How does an antibody grip a surface where greasy side chains alternate with backbone groups that need hydrogen bonds? That is the problem posed by this site, built largely from strands and loops, on a cyclic nucleotide-binding protein from Desulfobacter. All structures and binding effects here are computed, not measured.

Target: MDSSAACLSKSIIFSGLDARDVEALVPLFSRWVVVPGDVLAQAGHSAQFFFLLEEGTLLVAMEEGRAVVFNRPGDFAGLSMVSLNGTNTATITVLEKGAVWVVSCRDILDLTSHDTQVADTIMNGWQQFFAEKAPFCSNPA

Starting antibody Fv: VH: EVQLQQSGAELVKPGASVKLSCTASGFDITEVEMHWVKQRPEKGLEWIGRIDPYTGRTKYDPKFQDKATITADTSSNTAYLQLSSLTSEDTAVYYCAGYGILGFYYWGQGTTLTVSS VL: DIQMTQSPASLSASVGETVTITCRASGNIGIYLAWYQQKQGKSPQLLVYNVNNLADGVPSRFSGSGSGTQYSLKINSLQPEDFGSYYCQHGDFGGATFGGGTKLEIK

This is the structural model for those sequences.
């Protein structure tokens, strides 16, 4: 039975974790087949889940008509897509059939609250991800 | 054609255990989460729990954590619900359901369980 | 964690009327709300997912709305085939919780 481990290793956000930390993350993810038109998250609504792309294509639409396409295994729509008030900053829709690994925000927060090394590694990966994908970073508030 | 076919009605005595089955055809159960739902007259629908057949992970409503065990056999494309220490409160129709975040598109026909001495 | 309070528990209406069923969540559930119809003796059927998206084959007289903790299902121009029970469901990748149901009876 396959696990999320291979997909996690492809993600910039998680690629810095050692094997022990990856093992702690693997069971938090559930795999879901997704089809075109599925809405996984909607901007302005409560942020409850993060999505790790295994296969397919996601449209990540921000306010003001800005969008990014996720189509690489390991692309992760996570904490960088959450406002300070705990709401999604983007709408995530499926463009091409595929699969995602899904983890709850609560499970991630619980894990990172108990392991500062894991938390630091994830935050560094998120900063690197932003720098590489930063069509969203032109106008900080 | 997508179908969830559930096992037949069961009549069992209090204190026993029972294992209900739900076999999928037209799709692979590793593509969805498989859920179990209890329905008694006057009580409506109650979610029991789910399994992710790809990883084997389960989650239960707290009311059913000591009552229900959900398993899956991917080689037979079948999910199971085992209920233990049966009482008259377990008399109900049990549904399996699948798909996930968009809602449950696939429902089995239901299995009637009667617990009677 | 999340409890769903559905109202009314029963409702009688005539063919052609418009009815609204409401569902209140104990916490913010965002877009993860669905509605089901169950006719007597049958399995439930999905009507609405993601708050306001109609499932395939569902007539346009059904509509869903809401956000946060307050959600509604509206049935315009009620037809004889619409009587039965209706359930809201908070359902996400972590689990599901159904409302208590609304029995819709045709006068």
């Amino acid at each position: 039975m396959d696990s999320s481990a291979a997909c996690l290793s492809k993600s910039i956000i998680f690629s810095g974790l050692d094997a022990r930390d990856v093992e702690a993350l693997v069971p938090l993810f559930s795999r879901w087949v997704v089809v075109p038109g599925d809405v996984l998250a909607q901007a302005g609504h409560s942020a409850q889940f993060f999505f790790l792309l295994e296969e397919g294509t996601l449209l990540v639409a921000m306010e003001e008509g800005r969008a990014v396409v996720f189509n690489r295994p390991g692309d992760f729509a996570g904490l960088s897509m959450v406002s300070l008030n705990g709401t999604n900053t983007a709408t995530i829709t499926v463009l091409e059939k595929g699969a995602v690994w899904v983890v709850s925000c609560r499970d991630i927060l619980d894990l990172t609250s108990h392991d500062t090394q894991v938390a630091d590694t994830i935050m560094n990966g998120w900063q690197q991800f932003f720098a590489e994908k930063a069509p969203f970073c032109s106008n900080p508030a | 054609e997508v179908q969830l076919q559930q096992s037949g009605a069961e009549l069992v005595k209090p204190g026993a255990s029972v294992k209900l089955s739900c076999t999928a055809s037209g799709f692979d159960i590793t593509e969805v989460e498989m859920h179990w739902v209890k329905q008694r007259p006057e009580k409506g629908l109650e979610w029991i729990g789910r399994i992710d057949p790809y990883t084997g992970r389960t989650k239960y409503d707290p009311k059913f954590q000591d009552k229900a065990t959900i398993t899956a056999d991917t080689s037979s494309n079948t999910a199971y619900l085992q209920l233990s220490s049966l009482t008259s409160e377990d008399t109900a129709v049990y549904y399996c359901a699948g798909y996930g975040i968009l809602g449950f598109y696939y429902w089995g026909q239901g299995t009637t369980l009667t617990v009677s001495s | 964690d999340i409890q769903m309070t559905q109202s009314p528990a029963s409702l009688s209406a005539s063919v052609g009327e418009t009815v609204t069923i409401t569902c209140r969540a104990s916490g913010n559930i965002g877009i993860y709300l669905a509605w089901y119809q169950q006719k007597q003796g049958k399995s439930p059927q999905l009507l609405v997912y993601n708050v306001n998206n109609l499932a395939d084959g569902v007539p346009s007289r059904f509509s869903g709305s809401g956000s946060g903790t307050q959600y509604s299902l509206k049935i315009n121009s009620l037809q004889p085939e619409d009587f039965g029970s209706y359930y809201c469901q908070h359902g996400d990748f972590g689990g599901a919780t159904f409302g208590g149901g609304t029995k819709l009876e045709i006068k």

H: and L: mark the binder's heavy and light chains, each numbered sequentially; unprefixed residues belong to the target. Each variant is built on the baseline, the best design so far.

## Variant 1: H:Y105->H

H:Y105, in CDR-H3, has no stable contact with the target. Introducing histidine improves predicted affinity, and this becomes the baseline. The histidine makes no steady contact either, while H:D52's hydrogen bond to the R31 backbone and L:D1's salt bridge to R106 disappear. The contacts don't explain the gain.

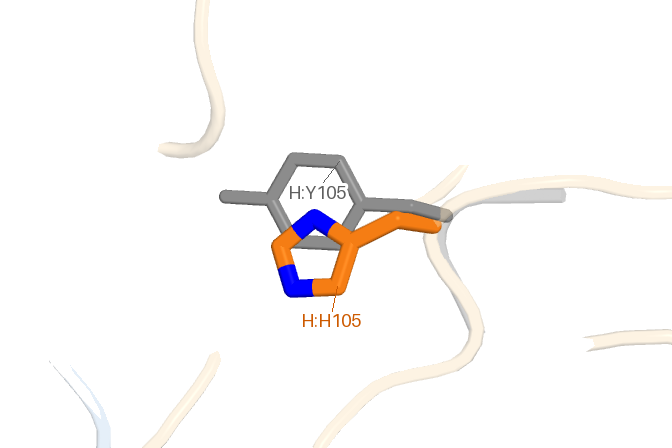
H:Y105->H, with old side chain gray and new orange; target residues, otherwise blue, are too distant to draw. In every panel, a dashed line is a polar contact in that particular model; the text follows the consensus of the predictions, so the two can differ.

## Variant 2: H:V32->M and L:Y32->V

H:V32 in CDR-H1 grazes V33. L:Y32 in CDR-L1 hydrogen-bonds to the L40 backbone and rests against Q48 and F49. The verdict: predicted affinity far below the baseline. No reliable pose emerges. Valine lacks tyrosine's ring and hydroxyl, a plausible cause, though the methionine may share the blame.

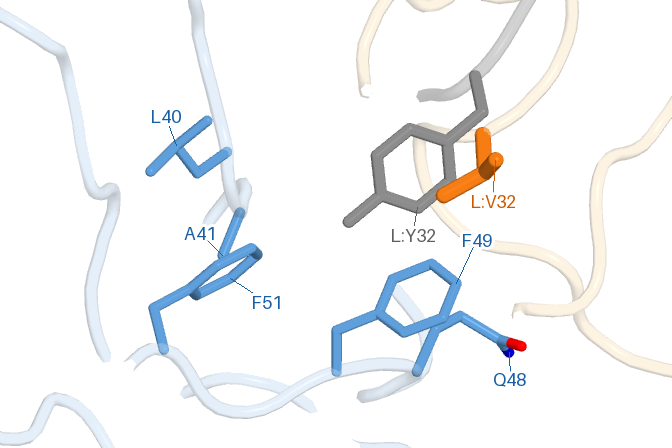
L:Y32->V beside L40, Q48 and F49.

## Variant 3: L:I29->Y and L:F93->W

L:I29 in CDR-L1 brushes Q48, while L:F93 in CDR-L3 nestles among W32, F49, F51 and V102. With both substitutions, affinity is expected to fall sharply. The tyrosine still only brushes Q48, the tryptophan keeps just F49, and L:D92 loses its F49 contact. Tryptophan may be too bulky for this hydrophobic cluster, but the pairing obscures individual effects.

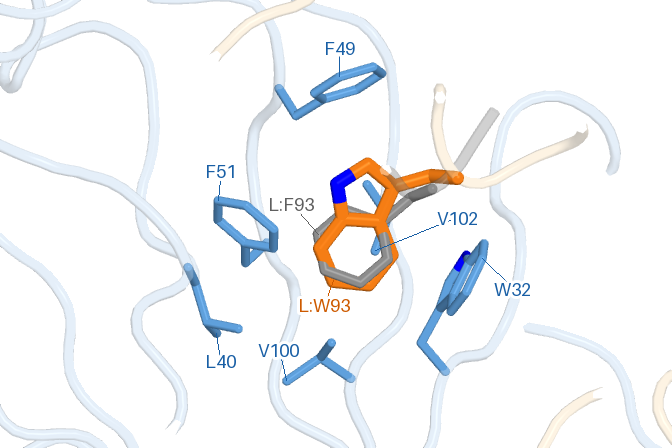
L:F93->W among W32, F49, F51 and V102.

## Variant 4: H:D52->N and L:D92->S

H:D52 in CDR-H2 scarcely reaches R31, and L:D92 in CDR-L3 leans on F49. Introducing the two neutral residues conserves predicted affinity, so the baseline stays. Asparagine hydrogen-bonds to the R31 backbone, but serine only skims F49 and L:I31 loses V39. Gains and losses may cancel.

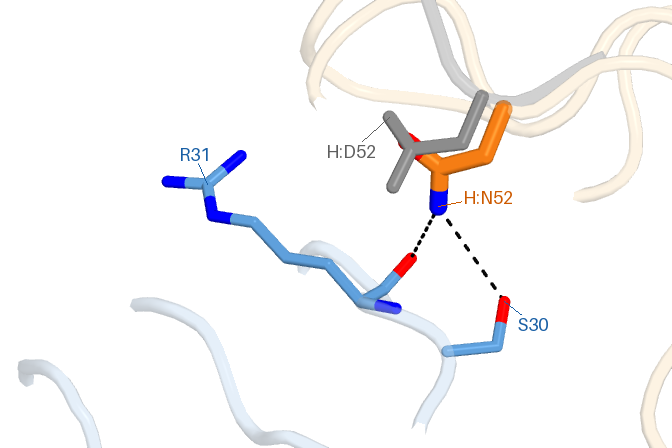
H:D52->N near S30 and R31.

## Variant 5: H:D52->F

The same aspartate at the fringe of R31 now becomes phenylalanine. The result: modelled affinity greatly diminished, with no dependable pose. Since asparagine is tolerated, ring bulk seems a likelier problem than lost charge.

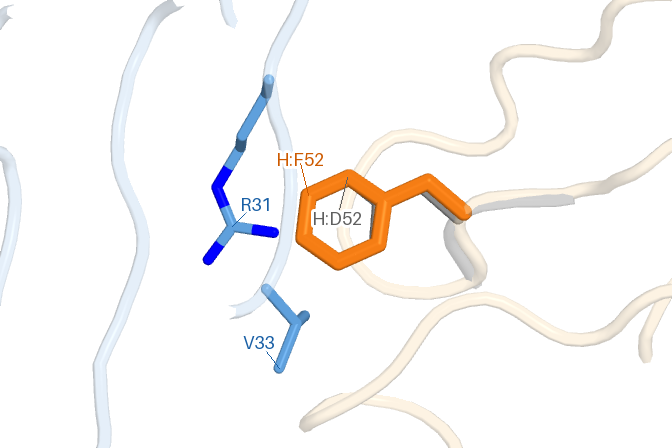
H:D52->F overlaid on the baseline pose, with R31 and V33.

## Variant 6: H:E33->Q and L:G94->F

H:E33 in CDR-H1 lies against W32; L:G94 in CDR-L3 has no consistent partner. With this pair, affinity is predicted to rise substantially, and both join the baseline.

Glutamine keeps W32 and hydrogen-bonds to the R31 backbone, while phenylalanine covers S30, F49, V102 and V103. Elsewhere, H:R57 bonds to the V26 backbone, the L:F93 backbone bonds to S30, and H:I101 meets D38, though L:I31 loses V39. The amide supplies a hydrogen-bond donor that glutamate lacks, and the ring likely buries hydrophobic surface. Either or both could drive the gain.

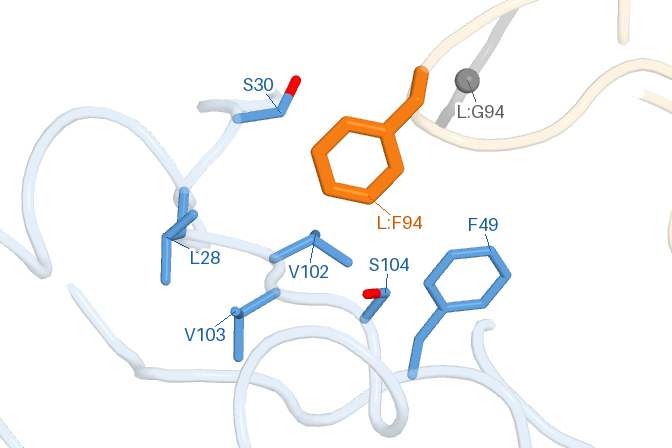
L:G94->F against S30, F49, V102 and V103.

## Variant 7: H:E31->D and H:L102->N

H:E31 in CDR-H1 touches V33 and forms a salt bridge with K97; H:L102 in CDR-H3 grazes D38. Together, the substitutions give much the same computed affinity and are not kept. The shorter aspartate holds V33 but loses the bridge, perhaps offset by asparagine's new hydrogen bond to D38.

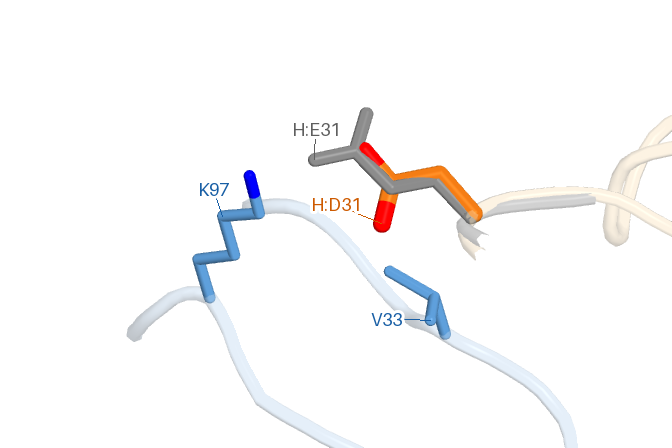
H:E31->D with V33 and K97.

## Variant 8: H:E31->D and H:I101->V

H:E31, the partner of V33 and K97, is shortened again, along with CDR-H3's H:I101, which contacts V34, D38 and L40. The verdict: predicted affinity retained, baseline unchanged. Aspartate only skims its two partners, and valine keeps D38 and L40. The salt bridge and V34 contact appear dispensable.

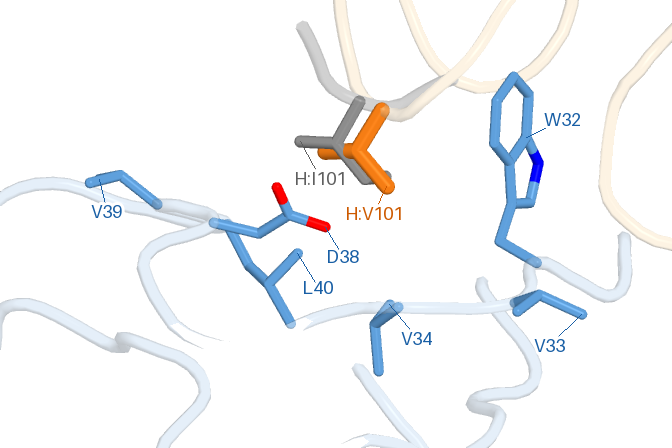
H:I101->V near V34, D38 and L40.

## Variant 9: H:L102->N

H:L102, in marginal contact with D38, now changes alone. With asparagine here, affinity is expected to stay put, and the baseline stands. This time it merely brushes V39, without bonding to D38, suggesting a peripheral position.

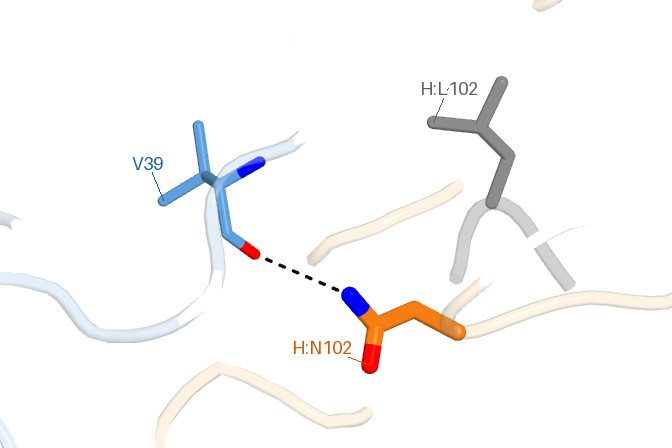
H:L102->N beside V39.

## Variant 10: L:G30->R

L:G30 in CDR-L1 lightly touches H45 and Q48. Introducing arginine severely compromises predicted affinity. It presses against both residues and hydrogen-bonds to S46 and Q48. However, L:N28 trades its S46 packing and its backbone bond to Q48 for a hydrogen bond to S46. Despite the added contacts, the loop may need glycine's small size or backbone freedom.

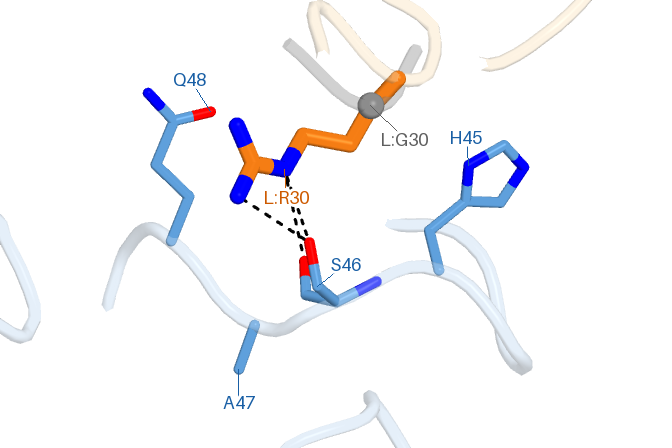
L:G30->R with H45, S46 and Q48.

## Variant 11: L:I31->F

L:I31 in CDR-L1 sits against A41, Q42 and H45. The result: modelled affinity level with the baseline, so isoleucine stays. Phenylalanine keeps those partners and adds V39 and L40. There seems to be room for a ring, but little reward.

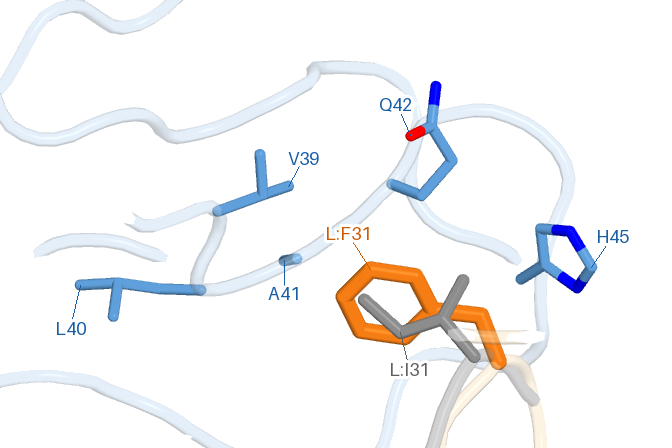
L:I31->F alongside V39, L40, A41, Q42 and H45.

## Variant 12: H:Q33->Y and L:Y32->V

H:Q33 bonds to the R31 backbone and touches W32; L:Y32 bonds to the L40 backbone and touches F49. With both replaced, affinity is predicted to drop steeply. No trustworthy pose results. Losing both hydrogen bonds could explain this, though neither substitution is isolated.

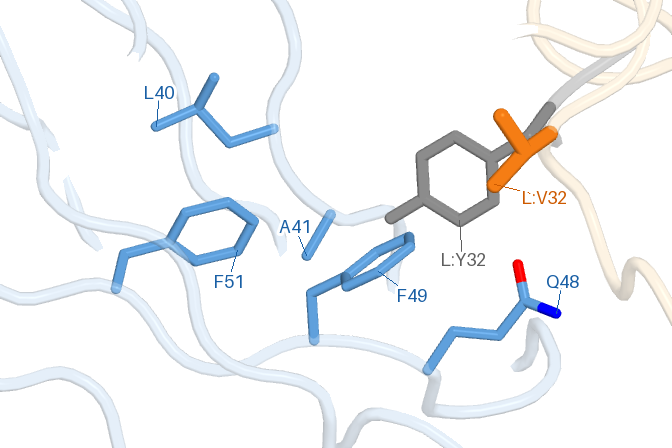
L:Y32->V near L40, F49 and F51.

## Variant 13: H:Y54->N

H:Y54 in CDR-H2 lies against R31. Introducing asparagine weakens predicted affinity. It only grazes R31 and V33, while H:T55 loses W101 and H:R57 loses its bond to the V26 backbone. The ring probably helps seat the whole loop.

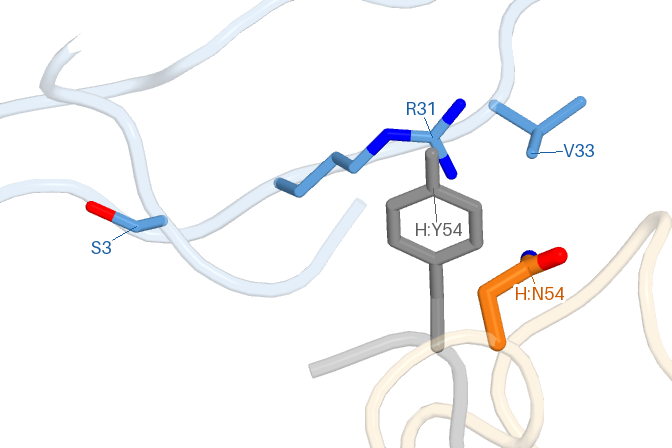
H:Y54->N with S3, R31 and V33.

## Variant 14: L:F93->M

L:F93 now contacts W32, L40, F49, F51 and V102, and its backbone bonds to S30 and W32. The verdict: computed affinity diminished. Methionine keeps four packing partners but loses L40 and both bonds. New bonds from H:Q33 to S30 and L:N50 to the V39 backbone apparently cannot compensate. Shape seems to matter alongside hydrophobicity.

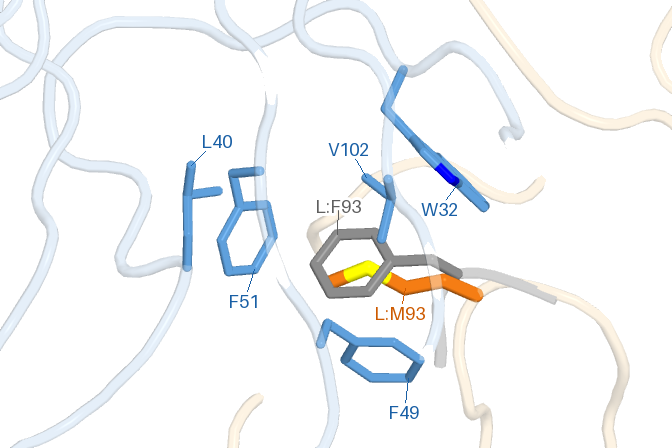
L:F93->M among W32, L40, F49, F51 and V102.

## Variant 15: H:Y54->G and L:Y32->H

H:Y54 rests on R31, while L:Y32 engages F49 and the L40 backbone. Without these tyrosines, affinity is expected to plunge. Glycine makes no lasting contact, and histidine keeps F49 but misses the hydrogen bond. L:I31 also loses A41, although H:Q33 gains a bond to S30. Both replacements may simply be too short.

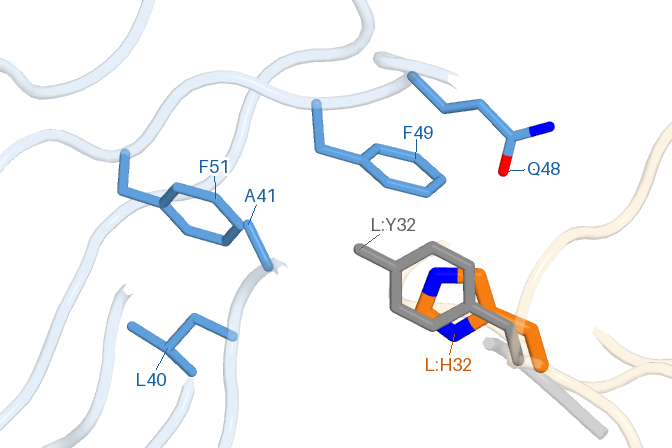
L:Y32->H beside L40, A41 and F49.

## Variant 16: L:I29->Y

L:I29, which just reaches Q48, now changes alone. Introducing tyrosine lowers predicted affinity. The ring settles against Q48, but L:N28's backbone bond to Q48 and H:E31's salt bridge to K97 vanish. Extra bulk may displace CDR-L1.

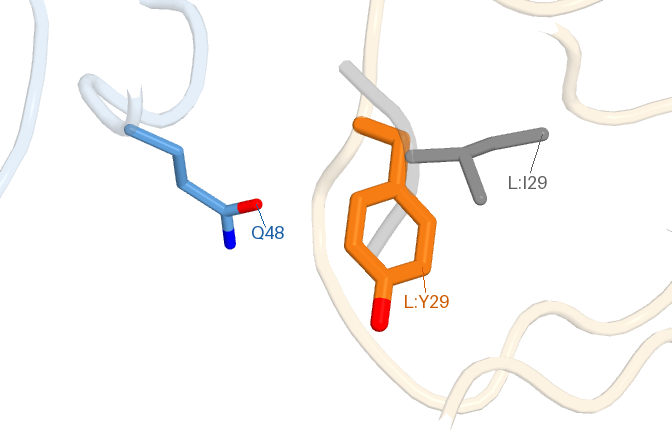
L:I29->Y next to Q48.

## What this target wants

The best design carries H:Y105->H, H:E33->Q and L:G94->F. It is predicted to bind far better than the start, with a confidently modelled interface.

Final sequence: VH: EVQLQQSGAELVKPGASVKLSCTASGFDITEVQMHWVKQRPEKGLEWIGRIDPYTGRTKYDPKFQDKATITADTSSNTAYLQLSSLTSEDTAVYYCAGYGILGFHYWGQGTTLTVSS VL: DIQMTQSPASLSASVGETVTITCRASGNIGIYLAWYQQKQGKSPQLLVYNVNNLADGVPSRFSGSGSGTQYSLKINSLQPEDFGSYYCQHGDFFGATFGGGTKLEIK

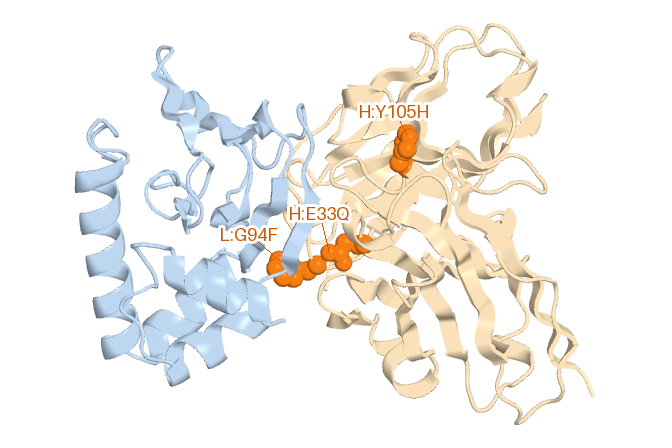
The final complex, target pale blue and binder pale orange, with changed side chains as orange spheres.

The predictions favor phenylalanines at L:93 and L:94, covering the hydrophobic patch around W32, F49 and V102. Around them, they favor side chains that both pack and donate a hydrogen bond to the target's backbone: glutamine at H:33 and tyrosine at L:32. The evidence for L:94, H:33 and L:32 comes only from paired substitutions. Tyrosine is preferred at H:54, against R31, and histidine at H:105, for unclear reasons.

H:31, H:101, H:102 and L:31 tolerate the substitutions tried. The predictions argue against bulk at H:52, L:29 and L:30, shrinking the H:54 or L:32 tyrosines, and replacing L:F93 with methionine or tryptophan. They favor filling hydrophobic surface while preserving the light chain's backbone hydrogen bonds, rather than simply adding contacts.